Editing an antibody against a phage tail assembly protein

The target is a phage tail assembly protein from Betaproteobacteria, or possibly one domain of it: MEIQLQYPFTTAAGQKLSAVTIRRLKVKDLKAIGEQSGGSEVSLELNGVARMCNLVPEDLDEMDAADYQAVKARFLEFVGIKGKPAVGAEPAGEVVPDAAE

The starting binder is an antibody Fv: VH: DVQLQESGPSLVKPSQTLSLTCSVTGDSISVKVLSWIRKFPGNRLEYMGYVAKGDYTYYNPSLKSRISITRDTSKNQYYLDLNSVTTEDTATYYCANRALDYWGQGTLVTVSA VL: DIVLTQSPATLSVTPGNSVSLSCRASQSNDNDIHWYQQKSHESPRLLIKATSELESGIPSRFSGSGSGTDFTLSINSVETEDFGMYFCQQVHQNVHTFGGGTKLEIK

Modelled complex:
């Protein structure tokens, strides 16, 4: 599965990306993301987006913010998460409500 | 600046596990991802994989799950374990950051009976 | 599944002359090539990133060019400290690939 980027960028490893290849996540991925994130919603979303793309958070630093929001929306859809974060942070990239009600 | 230093045994017997340590000093917080690379006799380089915060790992498929890369944040140390080694694993082993612009000095490991 | 082929395997040059080192990718893609130098008993050193971007602290006599499958590292007026191994490298679809290297040696 691919998401085309409006603004191609280069990862921290030096790979130029015009699209990100994404995969579906399993419960073991959610456990790892949670342990990695320490309860912060911003960190949870960043680590989750990176993991969905088979990247590390450092690789996303040069991604355009609008492209990041589009990719994050897919992450939230894949994990069925809508609405508020657990630790008082504002929901980021809540652009389209999930059809799940 | 950051400094990377490999350490471990210089001689390992076939079928054993090769275990190396990468120690990070200086601006150690700037190293968020630690890579392992090896150079074979004959100057061929192979990227082995990396570890990031948590259990975020990438392993070169050529290593067929023989590889494990781990870290101990309390010691600013990263570890390479390569199981079931053969003489084909004789190489100089390097640790490096994500961008491969900071490298350790390398350590030669010989696999020999 | 990318193979990087460097040529020549060995290049003998008199200091002061200029040289070009070739890196050829087995497939055309949009990815850049990175160039590394490794001198005897030293670690690899990044010279050129993203095909043509000179890394900080690298002498301006080094330059990189190319696209598609054909990439070149050029050294204008080779100095004695330039002798050693040169590697190209690419990351494509999370696969890190190095070329086989070119040895630059004194003629």
């Amino acid at each position: 599965m691919e998401i085309q980027l409006q603004y191609p960028f280069t990862t921290a490893a030096g790979q130029k990306l015009s699209a990100v290849t994404i995969r579906r996540l399993k419960v073991k991925d959610l456990k790892a993301i949670g342990e990695q994130s320490g309860g912060s919603e911003v960190s949870l979303e960043l680590n989750g987006v990176a993991r969905m793309c088979n990247l590390v958070p450092e690789d996303l630093d040069e991604m355009d913010a609008a492209d990041y929001q589009a990719v994050k929306a897919r992450f939230l859809e894949f994990v069925g998460i809508k609405g508020k974060p657990a630790v008082g942070a504002e929901p980021a990239g809540e652009v389209v409500p999930d059809a799940a009600e | 600046d950051v400094q990377l230093q490999e350490s471990g045994p210089s001689l390992v017997k076939p079928s054993q596990t090769l275990s190396l340590t990468c120690s990070v000093t200086g601006d150690s917080i700037s190293v968020k991802v630690l890579s392992w690379i090896r150079k074979f006799p004959g100057n061929r380089l192979e990227y082995m994989g990396y570890v990031a915060k948590g259990d975020y790992t990438y392993y070169n498929p050529s290593l067929k799950s023989r590889i494990s890369i781990t870290r101990d944040t309390s010691k600013n140390q990263y570890y390479l374990d390569l199981n079931s080694v053969t003489t084909e694993d004789t190489a100089t082993y390097y640790c490096a950051n994500r961008a491969l612009d900071y490298w350790g000095q390398g350590t030669l490991v010989t696999v020999s009976a | 599944d990318i193979v990087l082929t460097q040529s020549p395997a060995t290049l003998s040059v008199t200091p002061g002359n200029s040289v070009s080192l070739s890196c050829r990718a087995s497939q055309s893609n949009d990815n850049d090539i990175h160039w590394y130098q490794q001198k005897s008993h030293e670690s690899p050193r990044l010279l050129i990133k993203a095909t043509s971007e000179l890394e900080s602290g690298i002498p301006s006599r080094f330059s990189g060019s190319g696209s598609g499958t054909d990439f070149t590292l050029s050294i204008n007026s080779v100095e004695t400290e330039d002798f050693g191994m040169y590697f190209c490298q690419q990351v494509h679809q999370n696969v890190h690939t190095f070329g086989g290297g070119t040895k630059l040696e004194i003629k």

The site combines two main stretches of the target, Ala12 to Lys16 and Arg51 to Asp59, with Gln36 nearby. It offers small hydrophobic side chains (Ala12, Ala13, Val56) alongside charged ones (Lys16, Glu58, Asp59).

Binder residues carry H: for the heavy chain or L: for the light, and target residues have no prefix. Numbering runs sequentially along each chain, not by an antibody scheme. Each design is built on and compared with the template, the best sequence so far. All structures and outcomes here are computed, not measured, and real binding may differ.

What does L:p.Asn31Trp/L:p.Val91Gln do? L:Asn31, in CDR-L1, grazes Gln15 and Lys16, while L:Val91, in CDR-L3, rests against Ala13 and Gln15.

Prediction: This design is less likely to bind, by the model. It cannot be placed reliably on the target, so its contacts are unknown. Tryptophan may be too bulky, or glutamine too polar beside Ala13.

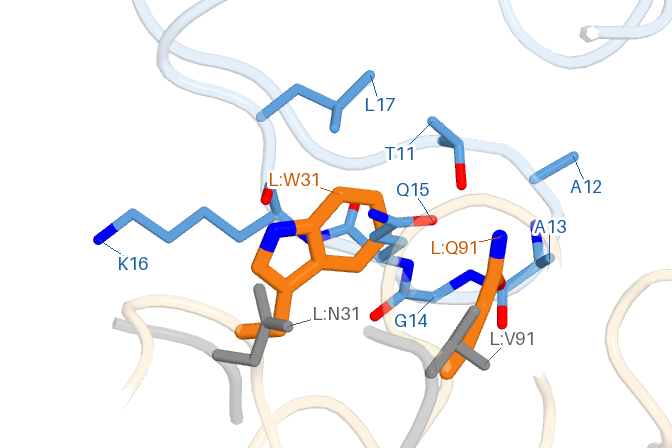
L:p.Asn31Trp/L:p.Val91Gln overlaid on the template's pose near Ala13, Gln15 and Lys16, with old side chains gray, new ones orange and target residues blue. These views use one predicted model apiece and draw its polar contacts as dashes; a bond that most other predictions lack is treated as absent in the text.

How about H:p.Lys53Glu/L:p.His96Tyr? The backbone of H:Lys53, in CDR-H2, hydrogen-bonds to Gln36, and L:His96, in CDR-L3, just reaches Ala13.

Prediction: The design is predicted to bind better and becomes the template. The pose shifts, H:Glu53 keeps the backbone bond, and L:Tyr96 settles against Ala13. The larger ring plausibly covers the alanine's methyl group more fully, though either edit could be responsible.

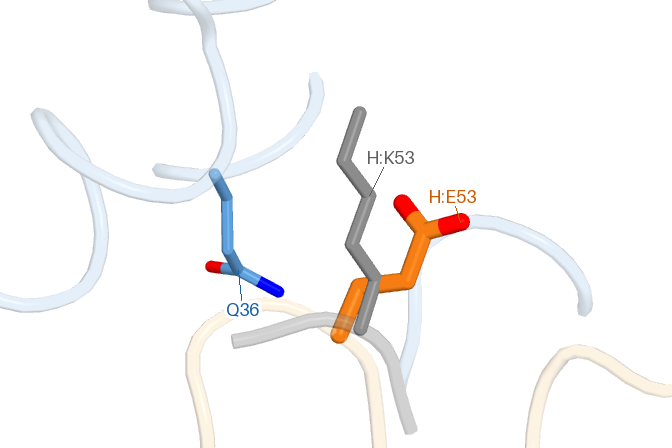
H:p.Lys53Glu beside Gln36.

What follows from H:p.Tyr56Gln/L:p.Asn29Ser? H:Tyr56, in CDR-H2, lies against Arg51, while L:Asn29, in CDR-L1, has no consistent contact.

Prediction: A stronger binder is expected, and both edits join the template. H:Gln56 still meets Arg51 and adds a hydrogen bond to the Leu55 backbone, a job that suits a flexible amide. L:Ser29 finds no steady partner, so the new bond is the likelier explanation, although the edits are not tested apart.

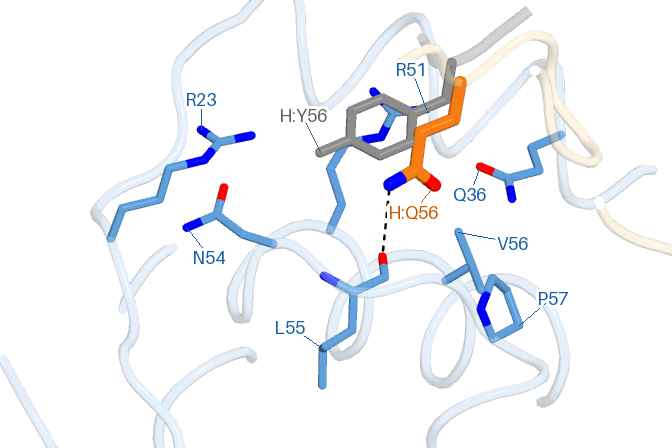
H:p.Tyr56Gln among Gln36, Arg51 and Leu55.

What happens with H:p.Ala99Thr? H:Ala99, in CDR-H3, brushes Ala12 and Ala13.

Prediction: Binding is predicted to be far worse. The threonine presses on Ala12, and contacts change elsewhere. CDR-H2 gains contacts with Gln36 and Arg51, H:Arg98 trades packing against Asp59 for Glu58, H:Lys32 leaves Glu58, and L:Asn94 loses its bond to the Asn54 backbone. A branched side chain may need more room than this spot offers.

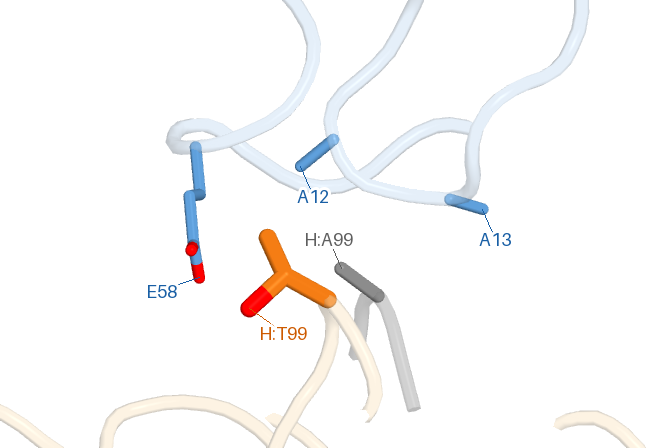
H:p.Ala99Thr with Ala12, Ala13 and Glu58.

And H:p.Arg98Leu, next door? H:Arg98 lies across Ala12, Ala13, Val56 and Asp59, forming a salt bridge with the aspartate.

Prediction: This design is expected to be a weaker binder. Leucine keeps the alanines but gives up Val56 and Asp59. Among other shifts, L:Asn94 exchanges its bond to Asn54 for one to Gln15. Leucine seems to replace part of arginine's hydrocarbon stem, but neither its reach nor its charge.

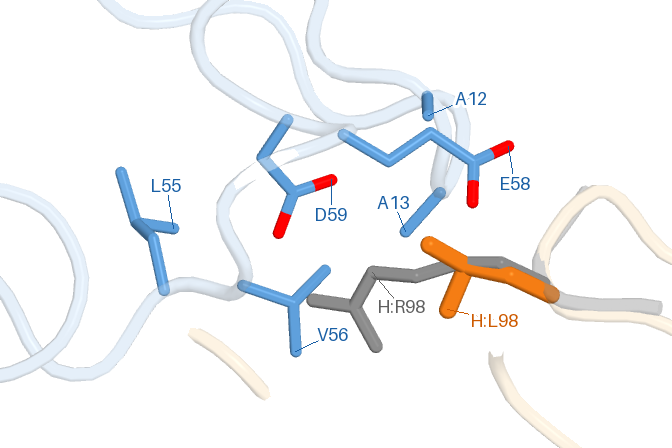
H:p.Arg98Leu with Ala12, Ala13, Val56 and Asp59.

How does H:p.Gly54Leu/H:p.Arg98Lys fare? H:Gly54, in CDR-H2, skims Gln36, and H:Arg98 links the alanines to Val56 and Asp59.

Prediction: By the model, the design is far less likely to bind, and no dependable pose emerges. Lysine keeps the charge but lacks arginine's flat, hydrogen-bonding guanidinium group, while replacing glycine may strain CDR-H2. Either could matter.

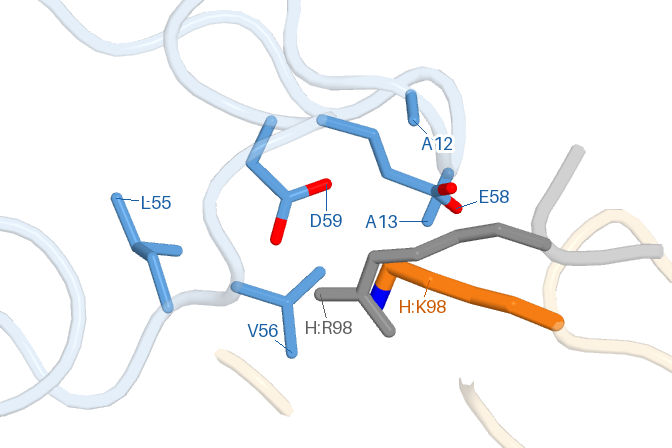
H:p.Arg98Lys near Ala12, Ala13, Val56 and Asp59.

What comes of H:p.Gly54Tyr/L:p.Asn31Ile? H:Gly54 hardly meets Gln36, whereas L:Asn31, in the current template, rests on Gln15 and hydrogen-bonds to the Lys16 backbone.

Prediction: The pair is predicted to bind worse. H:Tyr54 lies against Glu35 and Gln36, and L:Asp30 gains a salt bridge to Lys16, but L:Ile31 makes no lasting contact and L:Val91 leaves Ala13. Isoleucine's side chain cannot hydrogen-bond, and that loss may outweigh the gains. Losing the glycine may also carry a cost.

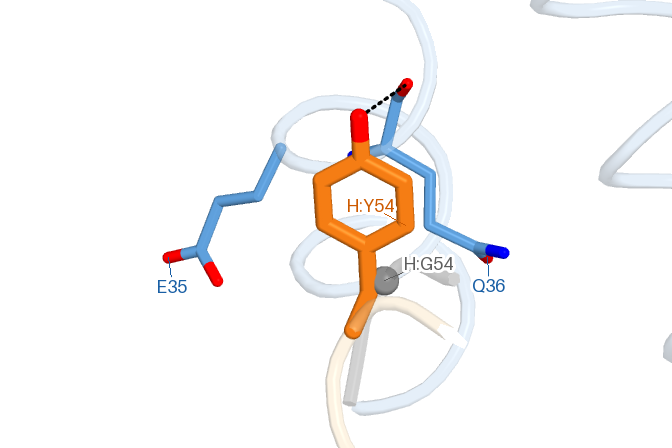
H:p.Gly54Tyr beside Glu35 and Gln36.

What is the effect of H:p.Ser30Leu? H:Ser30, in CDR-H1, makes glancing contact with Glu58.

Prediction: The design is expected to bind about as well as the template, which keeps its serine. The leucine has no regular partner, suggesting that this position lies at the margin of the interface.

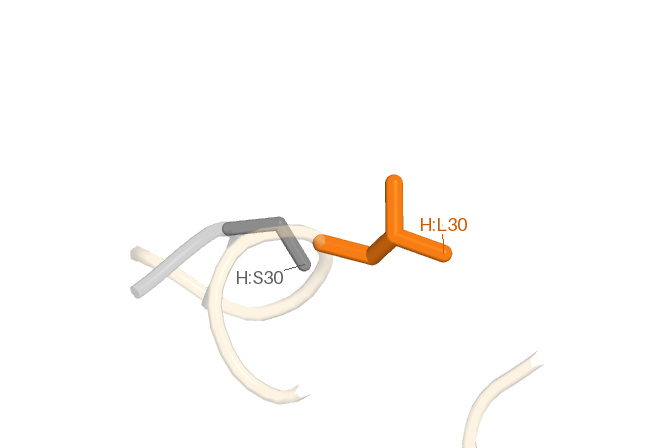
H:p.Ser30Leu, with no target residue close enough to draw.

What about H:p.Tyr50Met/L:p.His34Leu? H:Tyr50, in CDR-H2, sits against Val56. L:His34, in CDR-L1, covers Gly14 and hydrogen-bonds to its backbone.

Prediction: A weaker binder is expected. Both new side chains only graze those partners and the Gly14 bond is gone, although L:Asp32 picks up Lys16. Glycine offers mainly backbone, which histidine's side chain can bond to and leucine's cannot. Methionine may also cover Val56 less well than a ring does.

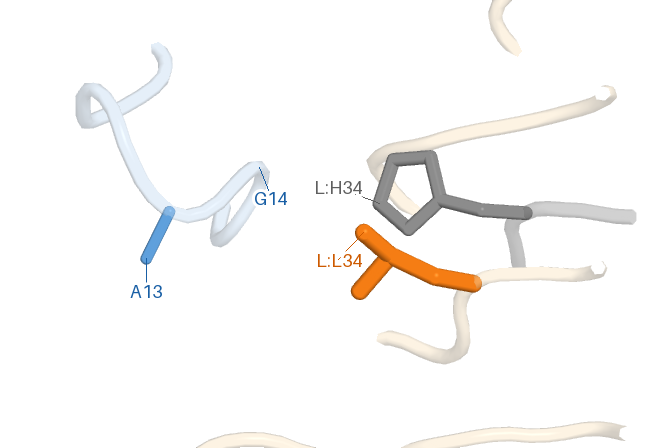
L:p.His34Leu next to Ala13 and Gly14.

Where does H:p.Arg98Pro/L:p.Asn94Arg lead? H:Arg98 spans the alanines and Val56 and pairs with Asp59, while L:Asn94, in CDR-L3, bonds to the Asn54 backbone.

Prediction: This design is far less likely to bind, by the model, and has no trustworthy placement. Proline cannot form the salt bridge and may distort CDR-H3, while arginine may be too long to stand in for L:Asn94.

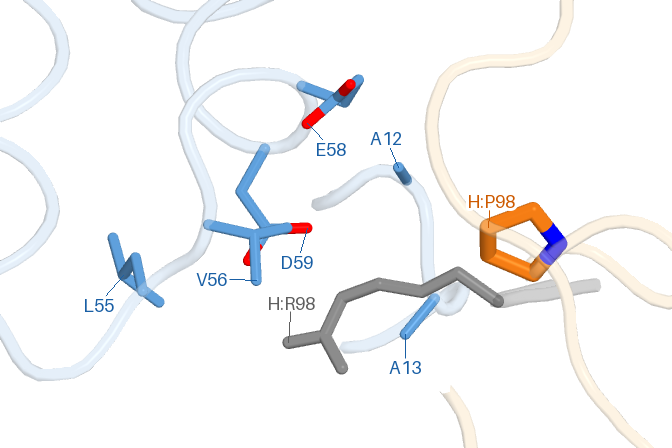
H:p.Arg98Pro with Ala12, Ala13, Val56 and Asp59.

What does H:p.Tyr50His/L:p.Asn31Glu bring? H:Tyr50 contacts Val56, and L:Asn31 engages Gln15 and the Lys16 backbone.

Prediction: The design is predicted to bind far worse. L:Glu31 preserves the asparagine's contacts, but H:His50 has no stable hold on the target. That points to a smaller, more polar ring being a poor partner for valine, though a penalty from the added negative charge cannot be excluded.

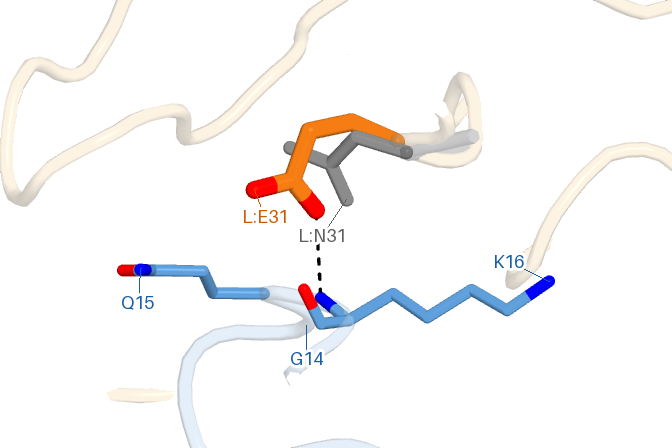
L:p.Asn31Glu alongside Gly14, Gln15 and Lys16.

How does H:p.Val33Pro play out? H:Val33, in CDR-H1, nestles against Val56.

Prediction: It is expected to give a much weaker binder. Proline contacts Glu58 instead of Val56, H:Arg98 loses its packing against Asp59, and H:Glu53 ends up near the like-charged Glu58. Proline's constrained backbone may reshape the loop, exchanging a hydrophobic match for repulsion.

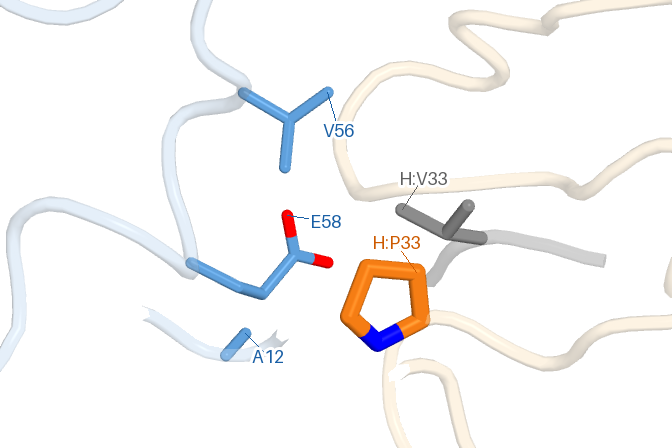
H:p.Val33Pro with Ala12, Val56 and Glu58.

What happens with H:p.Ala52Tyr/L:p.Tyr96Glu? H:Ala52, in CDR-H2, touches Val56, and L:Tyr96 covers Ala13.

Prediction: By the model, binding is less likely. H:Tyr52 reaches Pro57 as well as Val56, but L:Glu96 scarcely meets Ala13, and H:Arg98 no longer lies against Val56 or Asp59. The new tyrosine may crowd the arginine, and a carboxylate is probably a poor cover for a methyl group.

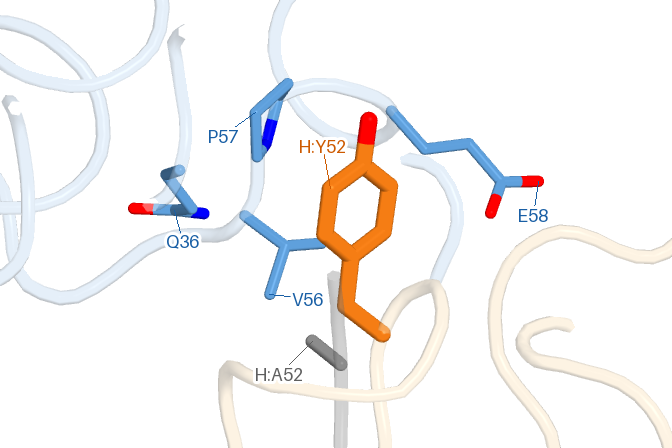
H:p.Ala52Tyr near Gln36, Val56 and Pro57.

What about H:p.Tyr50Phe? H:Tyr50 rests on Val56, and the edit removes its hydroxyl.

Prediction: This design is predicted to bind better and becomes the template. H:Phe50 keeps the Val56 contact, so the contacts alone do not explain the gain. A fully nonpolar ring may suit valine best, which would fit the looser contact of methionine and the lost contact of histidine here.

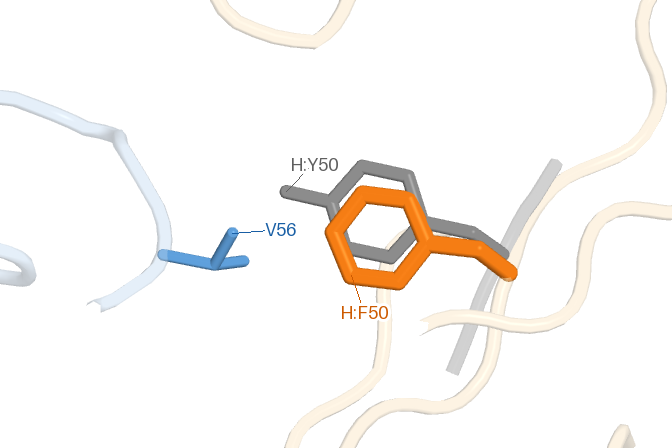
H:p.Tyr50Phe beside Val56.

How does L:p.Asp32Pro/L:p.Gln93Asp fare? L:Asp32, in CDR-L1, lightly touches Lys16. L:Gln93, in CDR-L3, hydrogen-bonds to the backbones of Thr21 and Cys53, lies against Asn54 and Leu55, and bonds to Gln15 through its own backbone.

Prediction: The result is expected to be a weaker binder. L:Pro32 sits against Lys16, but L:Asp93 retains only the Gln15 bond. Aspartate is shorter than glutamine and lacks its hydrogen-bond-donating amide, a plausible cause, though the proline may contribute.

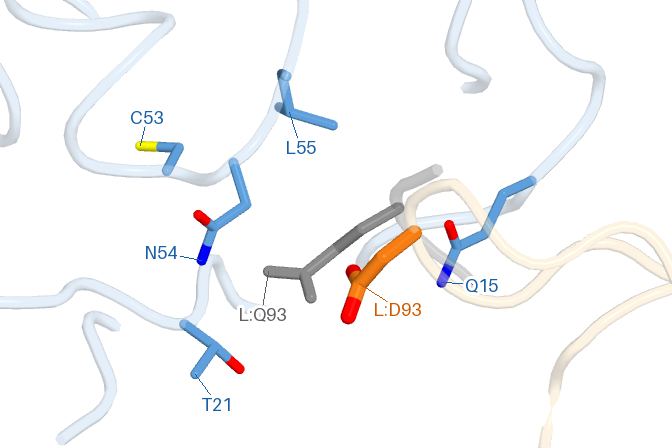
L:p.Gln93Asp among Gln15, Thr21, Cys53, Asn54 and Leu55.

And the combination H:p.Ala99Thr/L:p.Gln93Asp? H:Ala99 skims Ala12 and Ala13, while L:Gln93 connects Gln15 and Thr21 with Cys53, Asn54 and Leu55.

Prediction: Far worse binding is predicted. H:Thr99 hydrogen-bonds to the Ala12 backbone, but L:Asp93 again keeps only its Gln15 bond, and L:Asn31 comes away from Gln15. The threonine is already very costly alone, so the aspartate's share is uncertain.

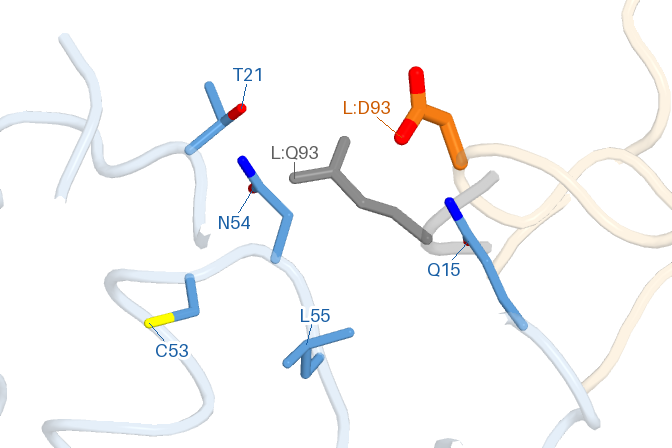
L:p.Gln93Asp with Gln15, Thr21 and Cys53 to Leu55.

The best design overall carries H:p.Tyr50Phe/H:p.Lys53Glu/H:p.Tyr56Gln/L:p.Asn29Ser/L:p.His96Tyr. It is predicted to bind far better than the starting antibody, and its interface is modelled with confidence.

Its sequence is: VH: DVQLQESGPSLVKPSQTLSLTCSVTGDSISVKVLSWIRKFPGNRLEYMGFVAEGDQTYYNPSLKSRISITRDTSKNQYYLDLNSVTTEDTATYYCANRALDYWGQGTLVTVSA VL: DIVLTQSPATLSVTPGNSVSLSCRASQSSDNDIHWYQQKSHESPRLLIKATSELESGIPSRFSGSGSGTDFTLSINSVETEDFGMYFCQQVHQNVYTFGGGTKLEIK

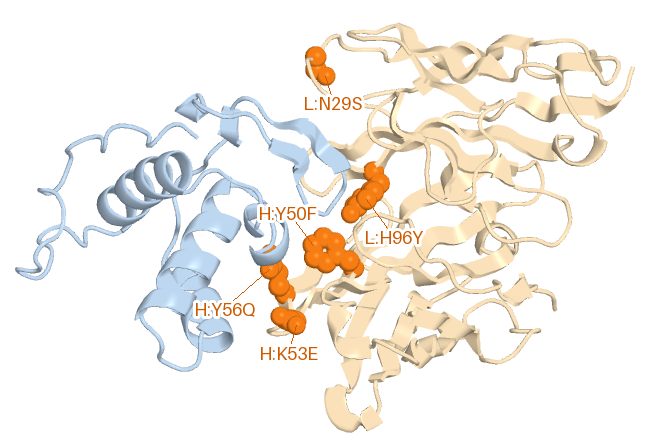
The whole final complex, with the target pale blue, the binder pale orange and the side chains that differ from the start as orange spheres.

For this target, the predictions favor nonpolar cover over its small hydrophobic residues. H:Val33 and H:Phe50 provide it at Val56, and L:Val91 and L:Tyr96 at Ala13. H:Arg98 joins these patches with a long side chain that ends in a salt bridge to Asp59, and every design replacing it is predicted to bind worse. Nearby, H:Lys32 rests against Glu58, a contact that many of the poorer designs lose.

Around that core, the predictions favor polar side chains that hydrogen-bond to the target's backbone: L:His34 to Gly14, L:Asn31 to Lys16, L:Gln93 to Thr21 and Cys53, L:Asn94 to Asn54, and H:Gln56 to Leu55. In the final design, H:Gln56 also bonds to Gln36.

The clearest things to avoid, from single edits, are threonine for H:Ala99, proline for H:Val33 and leucine for H:Arg98. Paired edits also argue, less directly, against replacing H:Gly54, making the hydrophobic contacts more polar, or swapping the backbone-binding residues for nonpolar or shorter ones. In these predictions, a new contact does not make up for disturbing the core or the hydrogen bonds around it.